# Mutating a minibinder against a bacterial transposase IS200-like domain-containing protein

The target is a bacterial transposase IS200-like domain-containing protein.

Target sequence: MRQGQRREKEPKPKTCASGRKRKMSTKYKIRDQSKLHSITFSVVEWVDVFTRNLYKDILVENLKYCQENKGLILYAWCIMTNHVHLIICSEEGYNQEDILRDFKKFTSKKLVSVIEDNNQESRKNWMLWLFRSAGEKNGNNKNHQFWQQDNHPIELSTNEMMQQRLDYIHNNPVEAGIVDNPEDYLYSSARDYAGIKGLLEVEFIQ

Starting binder: DDALLAAIEEILNRMEALPPDDEEYQDAVRFARRRLQRFRERGDFSGVAERFKFILEWLIREAAEAQ

Folding the sequences together gives this model.
Amino acid sequence: MRQGQRREKEPKPKTCASGRKRKMSTKYKIRDQSKLHSITFSVVEWVDVFTRNLYKDILVENLKYCQENKGLILYAWCIMTNHVHLIICSEEGYNQEDILRDFKKFTSKKLVSVIEDNNQESRKNWMLWLFRSAGEKNGNNKNHQFWQQDNHPIELSTNEMMQQRLDYIHNNPVEAGIVDNPEDYLYSSARDYAGIKGLLEVEFIQ
Amino acid sequence: DDALLAAIEEILNRMEALPPDDEEYQDAVRFARRRLQRFRERGDFSGVAERFKFILEWLIREAAEAQ
Repeated sequence: MRQGQRREKEPKPKTCASGRKRKMSTKYKIRDQSKLHSITFSVVEWVDVFTRNLYKDILVENLKYCQENKGLILYAWCIMTNHVHLIICSEEGYNQEDILRDFKKFTSKKLVSVIEDNNQESRKNWMLWLFRSAGEKNGNNKNHQFWQQDNHPIELSTNEMMQQRLDYIHNNPVEAGIVDNPEDYLYSSARDYAGIKGLLEVEFIQ
Repeated sequence: DDALLAAIEEILNRMEALPPDDEEYQDAVRFARRRLQRFRERGDFSGVAERFKFILEWLIREAAEAQ
């Protein structure tokens, strides 16, 4: 039973009732659902949770779920030790920010639960402390926060931008010293682009 | 901001020298040192003290309980 929770209704957008314009903070937003976006999101406090394959497999499993059930179109992916890179779009009728919110909500609960229950996780107590502390900072004393809130979307409007971002994402594990060649890393789409079957189906850029 | 990073490093040095002599506590110190090194490499010191608040609170609590 993957996602038995009903999606909660969102509150109506706030409107500024005063005649003075509010200063809008700079926010990372997806402005055009028809465009590919590069997405990066990180674990709170940059905790290196994803040094264990068990935790990476949870992300892979849930990306596959989003492809099958949430309208996710995945062009590229890479799971680093404390952050995730994606290049995505959505099927018609779906919203990329909603997909990301649902993915992060479900994986947050699952990962915290798996960490709590993992007797082989020697980092358990300080990691859970950090997640709980981050949740309290955001006014939610009963919930852990696993992911940082921002997704850092970058709209990829040209083939040149798409190719540059794809190369950047696939080279991350080489730059981090995890593997010698991008396609050697199991937890990215670099394999698929090199003609080797990877863990997730991807739509190819070009 | 070198002075702020040096102050944080000195705190971590003191925490590393304190009991408890256990693997998880020392791993938390190593995590905090890796974060400090990232701040040095990036050169972005915005909010650095706040970024260490939670891990230092945990370390202080654990060190006190070991006494």

All structures and binding effects here are model predictions, so experiments might show something different.

## Leucine in place of Arg35, proline in place of Phe54

In the starting binder, our first reference, Arg35 forms a salt bridge with target Glu45 and hydrogen-bonds to its backbone. Binder Phe54 rests against target Ser133 and Lys137, while its backbone hydrogen-bonds to Trp129.

Following both mutations, the binder is predicted to bind far more weakly. It cannot be placed reliably on the target, and this mutant alone cannot show which change is responsible.

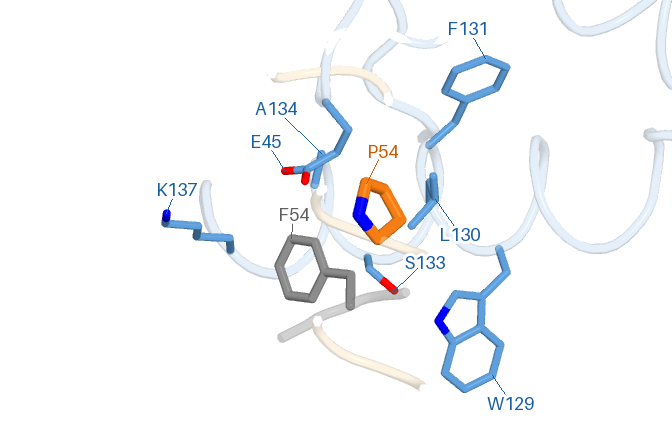
Proline in place of Phe54, overlaid on the reference pose, with the old side chain gray, the new one orange and target residues including Trp129, Ser133 and Lys137 blue. In every panel, a dashed line is a polar contact in that particular model; some don't hold up in repeat predictions, and the text doesn't count them.

## Serine in place of Asp27

Binder Asp27 hydrogen-bonds to target Trp126. With serine, the binder likely ranks above the reference, and this mutant takes over that role. The hydrogen bond survives, so a small, neutral partner may suit the tryptophan better than a charge that is costly to shield from water.

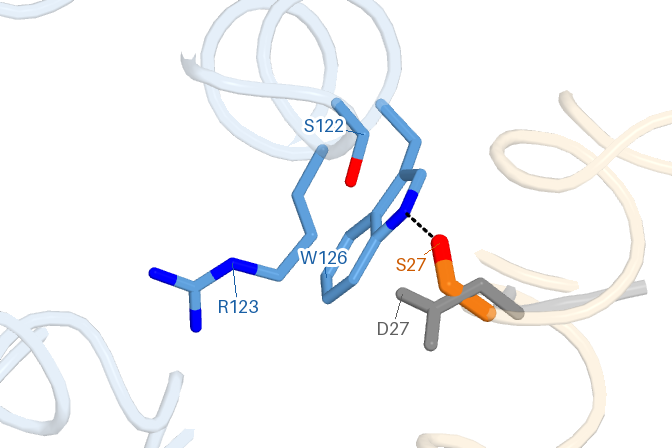
Serine in place of Asp27, beside target Ser122, Arg123 and Trp126.

## Arginine in place of Glu57, serine in place of Trp58

On the binder's third helix, Glu57 grazes target Trp129, while Trp58 lies against target Asn125, Trp126 and Trp129. Following these mutations, the modelled complex shows severely impaired binding.

Both new residues touch Trp129, but position 58 loses its other partners, and binder Phe54 loses its hydrogen bond. Removing the broad aromatic ring is a plausible cause, though the two mutations are not separated.

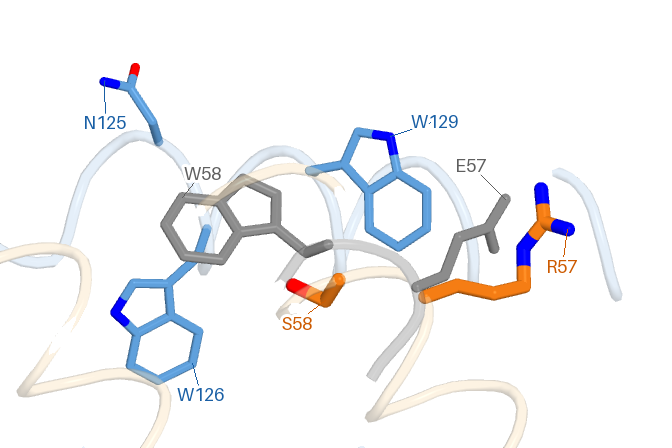
Arginine and serine in place of Glu57 and Trp58, near target Asn125, Trp126 and Trp129.

## Glutamine in place of Glu23, histidine in place of Arg38

Binder Glu23 only brushes target Ser122, as binder Arg38 does target Trp46 and Asn82. Versus the reference, this mutant is probably an equally good binder, and it is not kept.

Neither new residue holds a lasting contact, suggesting that both positions are peripheral. Binder Arg35 also lets go of target Glu45, at no apparent cost.

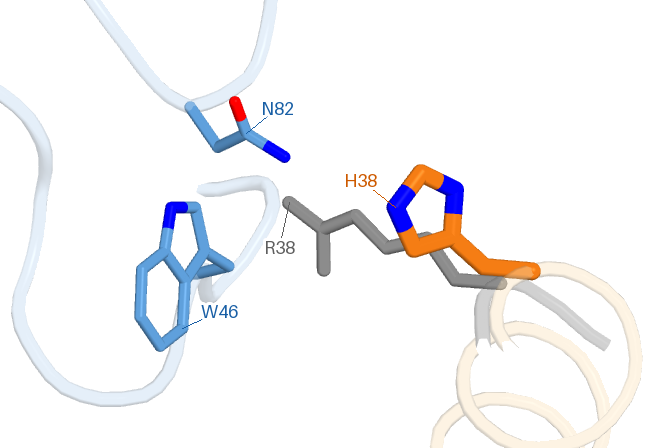
Histidine in place of Arg38, near target Trp46 and Asn82.

## Leucine in place of Arg35

Binder Arg35, which pairs with target Glu45, now changes alone. Following this mutation, the binder is expected to bind more weakly.

Leucine finds no stable partner, and binder Ile55 slips off target Leu130. A long, positive side chain seems better suited here, although the previous mutant tolerates losing the Glu45 contacts, so they cannot be the whole explanation.

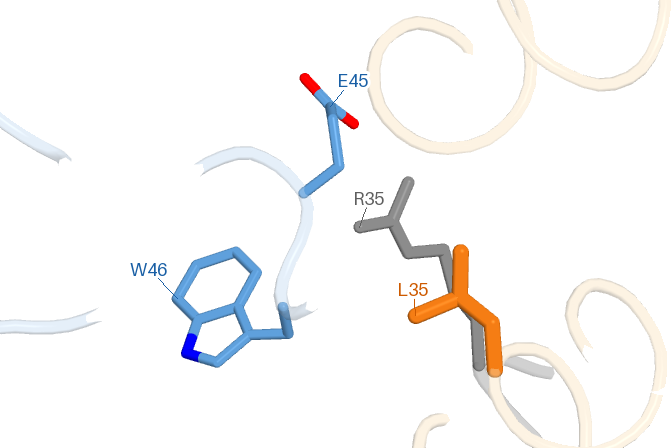
Leucine in place of Arg35, beside target Glu45 and Trp46.

## Valine in place of Phe39

Binder Phe39 has no regular contact with the target. With valine, the binder likely ranks alongside the reference, which stays unchanged. Valine makes no lasting contact either, which probably explains the tolerance despite small rearrangements around target Glu45 and Trp46.

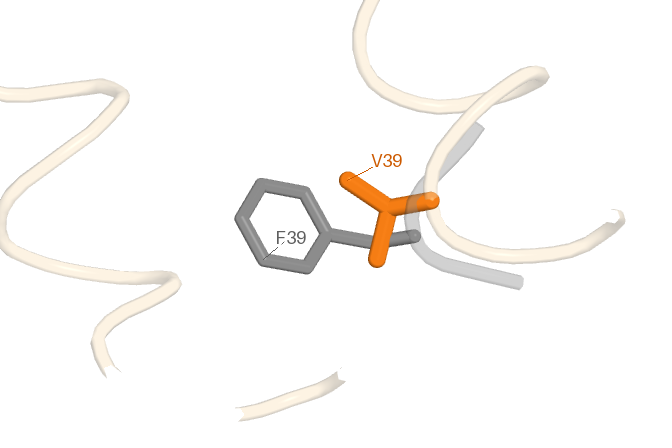
Valine in place of Phe39, with no target residue close enough to show.

## Alanine in place of Arg34, valine in place of Ile55

Binder Arg34 forms a salt bridge with target Asp48, and binder Ile55 nestles against target Trp126 and Leu130. Following these mutations, the complex shows impaired binding in the prediction.

The salt bridge disappears, and the shorter valine only skims Leu130. Either loss could account for the decline.

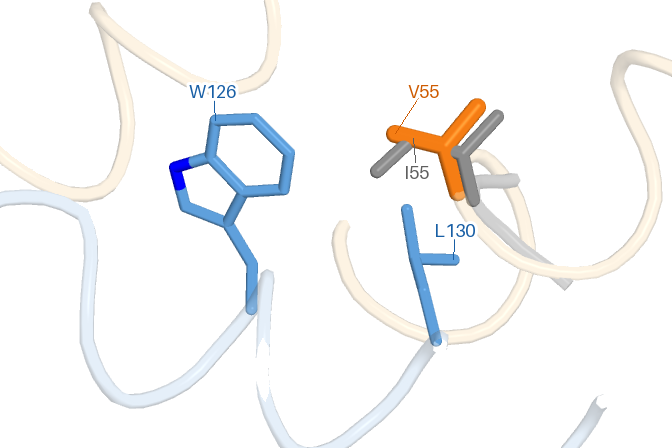
Valine in place of Ile55, beside target Trp126 and Leu130.

## Leucine in place of Pro19, proline in place of Phe54

Pro19 sits in a binder loop without engaging the target. Binder Phe54 touches target Ser133 and Lys137 and bonds to Trp129 through its backbone. Versus the reference, this mutant is probably the stronger binder, and both mutations join Ser27 in the new reference.

Pro54 keeps the hydrogen bond and the Ser133 contact, Leu19 stays unengaged, and binder Glu23 settles against target Ser122. These contacts do not clearly explain the gain or assign it to either mutation. They do show that Pro54, also present in the first mutant, can fit this interface.

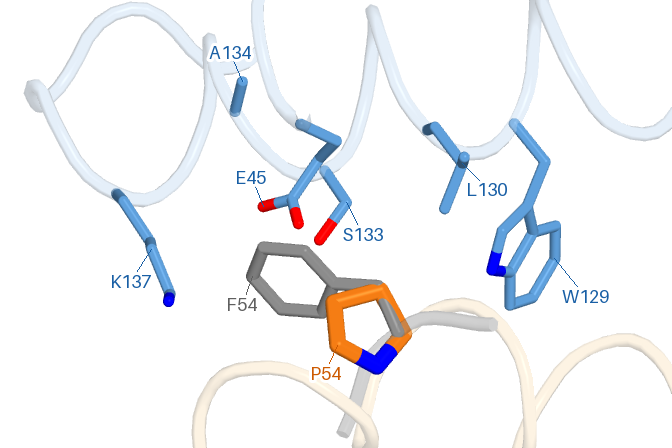
Proline in place of Phe54, near target Trp129, Ser133 and Lys137.

## Leucine in place of Glu24

On the binder's second helix, Glu24 touches target Ser122 and hydrogen-bonds to the Asn125 side chain and the backbone of Asn125 and Trp126. Following the mutation, predicted binding is much weaker.

Leucine meets target Arg123 instead, and the binder shifts, pulling its Ser27 and Ala28 off Trp126. The glutamate probably anchors the pose through hydrogen bonds that a hydrocarbon side chain cannot make.

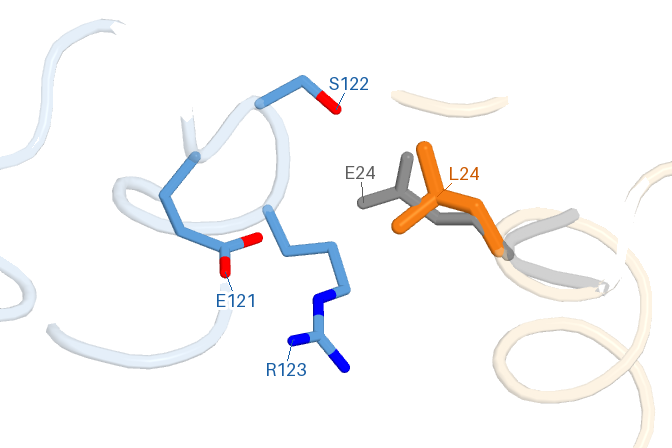
Leucine in place of Glu24, near target Glu121, Ser122 and Arg123, with the reference overlaid on the new pose.

## Lysine in place of Ile55

Binder Ile55 leans on target Trp126. With lysine, the binder likely ranks far below the reference. No dependable binding arrangement emerges, perhaps because a charge is unwelcome on this hydrophobic patch.

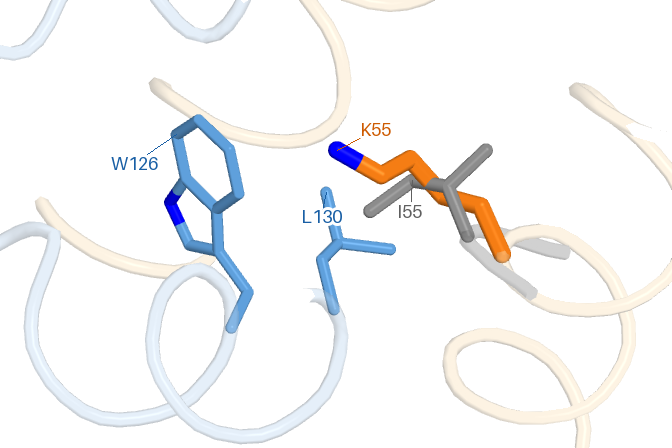
Lysine in place of Ile55, overlaid on the reference pose beside target Trp126 and Leu130.

## Tryptophan in place of Arg61

Binder Arg61 lies along target Trp129. Following the mutation, the computed complex shows greatly impaired binding.

The new tryptophan finds no steady partner, and the binder moves, its Glu24 trading hydrogen bonds with target Asn125 for one with Thr51. Flexible, positive arginine may fit against Trp129 in a way that a rigid ring cannot.

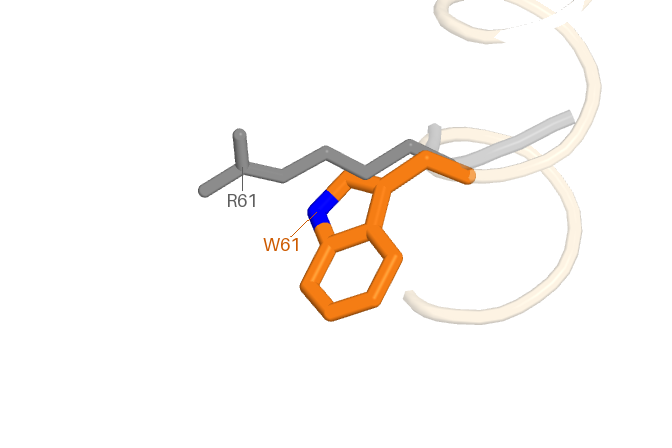
Tryptophan in place of Arg61, with the reference overlaid on the new pose and no target residue close enough to show.

## Alanine in place of Met15

Met15, on the binder's first helix, makes no sustained target contact. Versus the reference, the alanine mutant probably binds equally well, and it is not adopted. Alanine also stays clear of the target, suggesting that this side chain matters little to the interface.

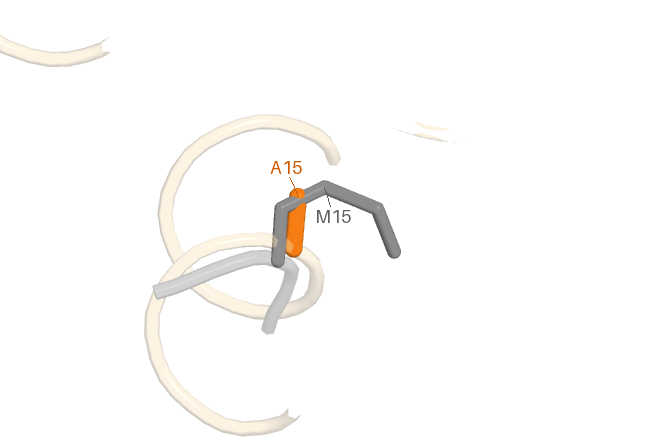
Alanine in place of Met15, with no target residue near enough to draw.

## Methionine in place of Arg34

In the current reference, Arg34 only grazes target Asp48. Following the mutation, the binder is predicted to bind about as strongly as before, and arginine stays.

Methionine makes the same glancing contact, so the charge appears dispensable. This hints that Val55 is the costlier half of the earlier alanine and valine pair, though the reference has since changed.

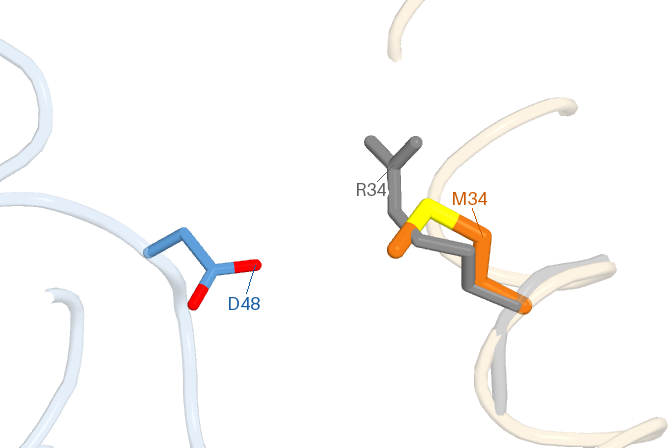
Methionine in place of Arg34, near target Asp48.

## Glutamate in place of Phe31

Binder Phe31 reaches from the second helix to target Val47, Trp126 and Leu130. With glutamate, the binder likely ranks far below the reference.

Of those contacts only Trp126 remains, and the new negative charge sits near target Asp48. Lost hydrophobic packing and charge repulsion probably both contribute.

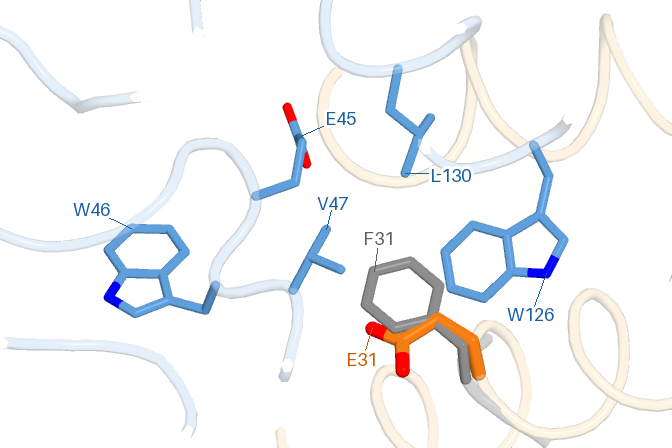
Glutamate in place of Phe31, among target Val47, Trp126 and Leu130.

## Arginine in place of Trp58

Binder Trp58 spans target Asn125, Trp126 and Trp129. Following this single mutation, the complex is predicted to show sharply impaired binding.

The binder's position becomes uncertain, leaving no contacts to interpret. Together with the earlier mutant carrying Ser58, this suggests that the site needs a broad aromatic surface.

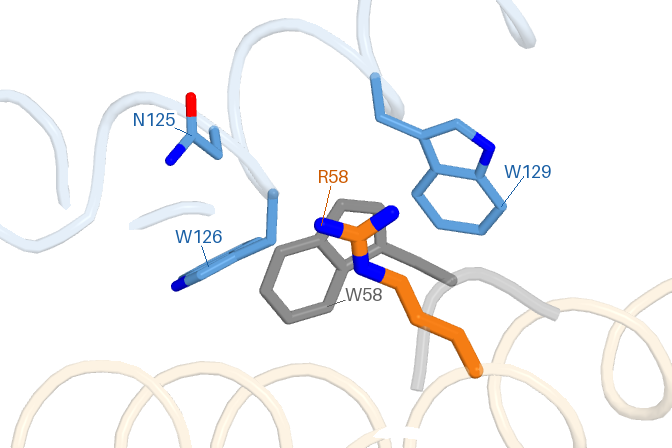
Arginine in place of Trp58, overlaid on the reference pose near target Asn125, Trp126 and Trp129.

## Tyrosine in place of Phe31

Binder Phe31 sits against the hydrophobic cluster of target Val47, Trp126 and Leu130. Versus the reference, the tyrosine mutant is probably the stronger binder, and it becomes the new reference.

Tyrosine preserves that packing and adds a hydrogen bond to the backbone of target Glu45. Binder Arg35 also regains its bond to that backbone and touches target Trp46. The likely advantage is a hydroxyl added without sacrificing the ring.

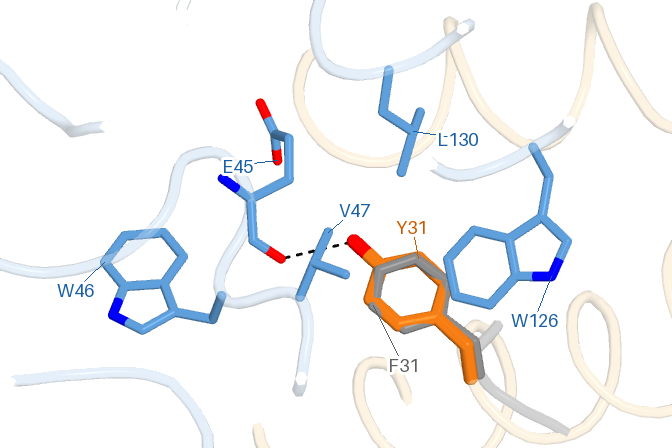
Tyrosine in place of Phe31, among target Glu45, Val47, Trp126 and Leu130.

## What this target wants from a binder

The best design carries Leu19, Ser27, Tyr31 and Pro54. It is predicted to bind far better than the starting binder, with a confidently modelled interface.

Final binder: DDALLAAIEEILNRMEALLPDDEEYQSAVRYARRRLQRFRERGDFSGVAERFKPILEWLIREAAEAQ

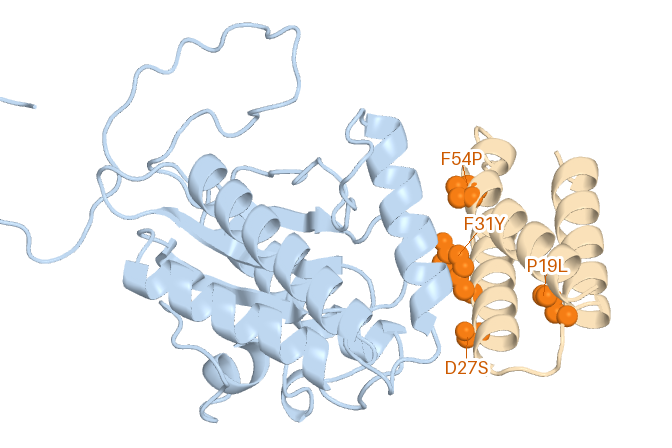
The final complex, with the target pale blue, the binder pale orange and the mutated side chains as orange spheres.

The predictions favor a binder whose second and third helices cover target Trp126, Trp129, Leu130 and Val47. That means an aromatic ring at binder position 31, preferably tyrosine, with isoleucine at 55, tryptophan at 58 and arginine at 61. Around this core, they favor a hydrogen-bonding glutamate at 24, a small, neutral serine at 27 and arginine at 35 facing target Glu45. Binder Leu19 and Pro54 are supported only as a pair, while positions 15, 23, 34, 38 and 39 each tolerate a substitution.

The predictions argue against putting charges at binder positions 31, 55 or 58, replacing the polar side chains at 24 or 35 with leucine, or placing a bulky ring at 61.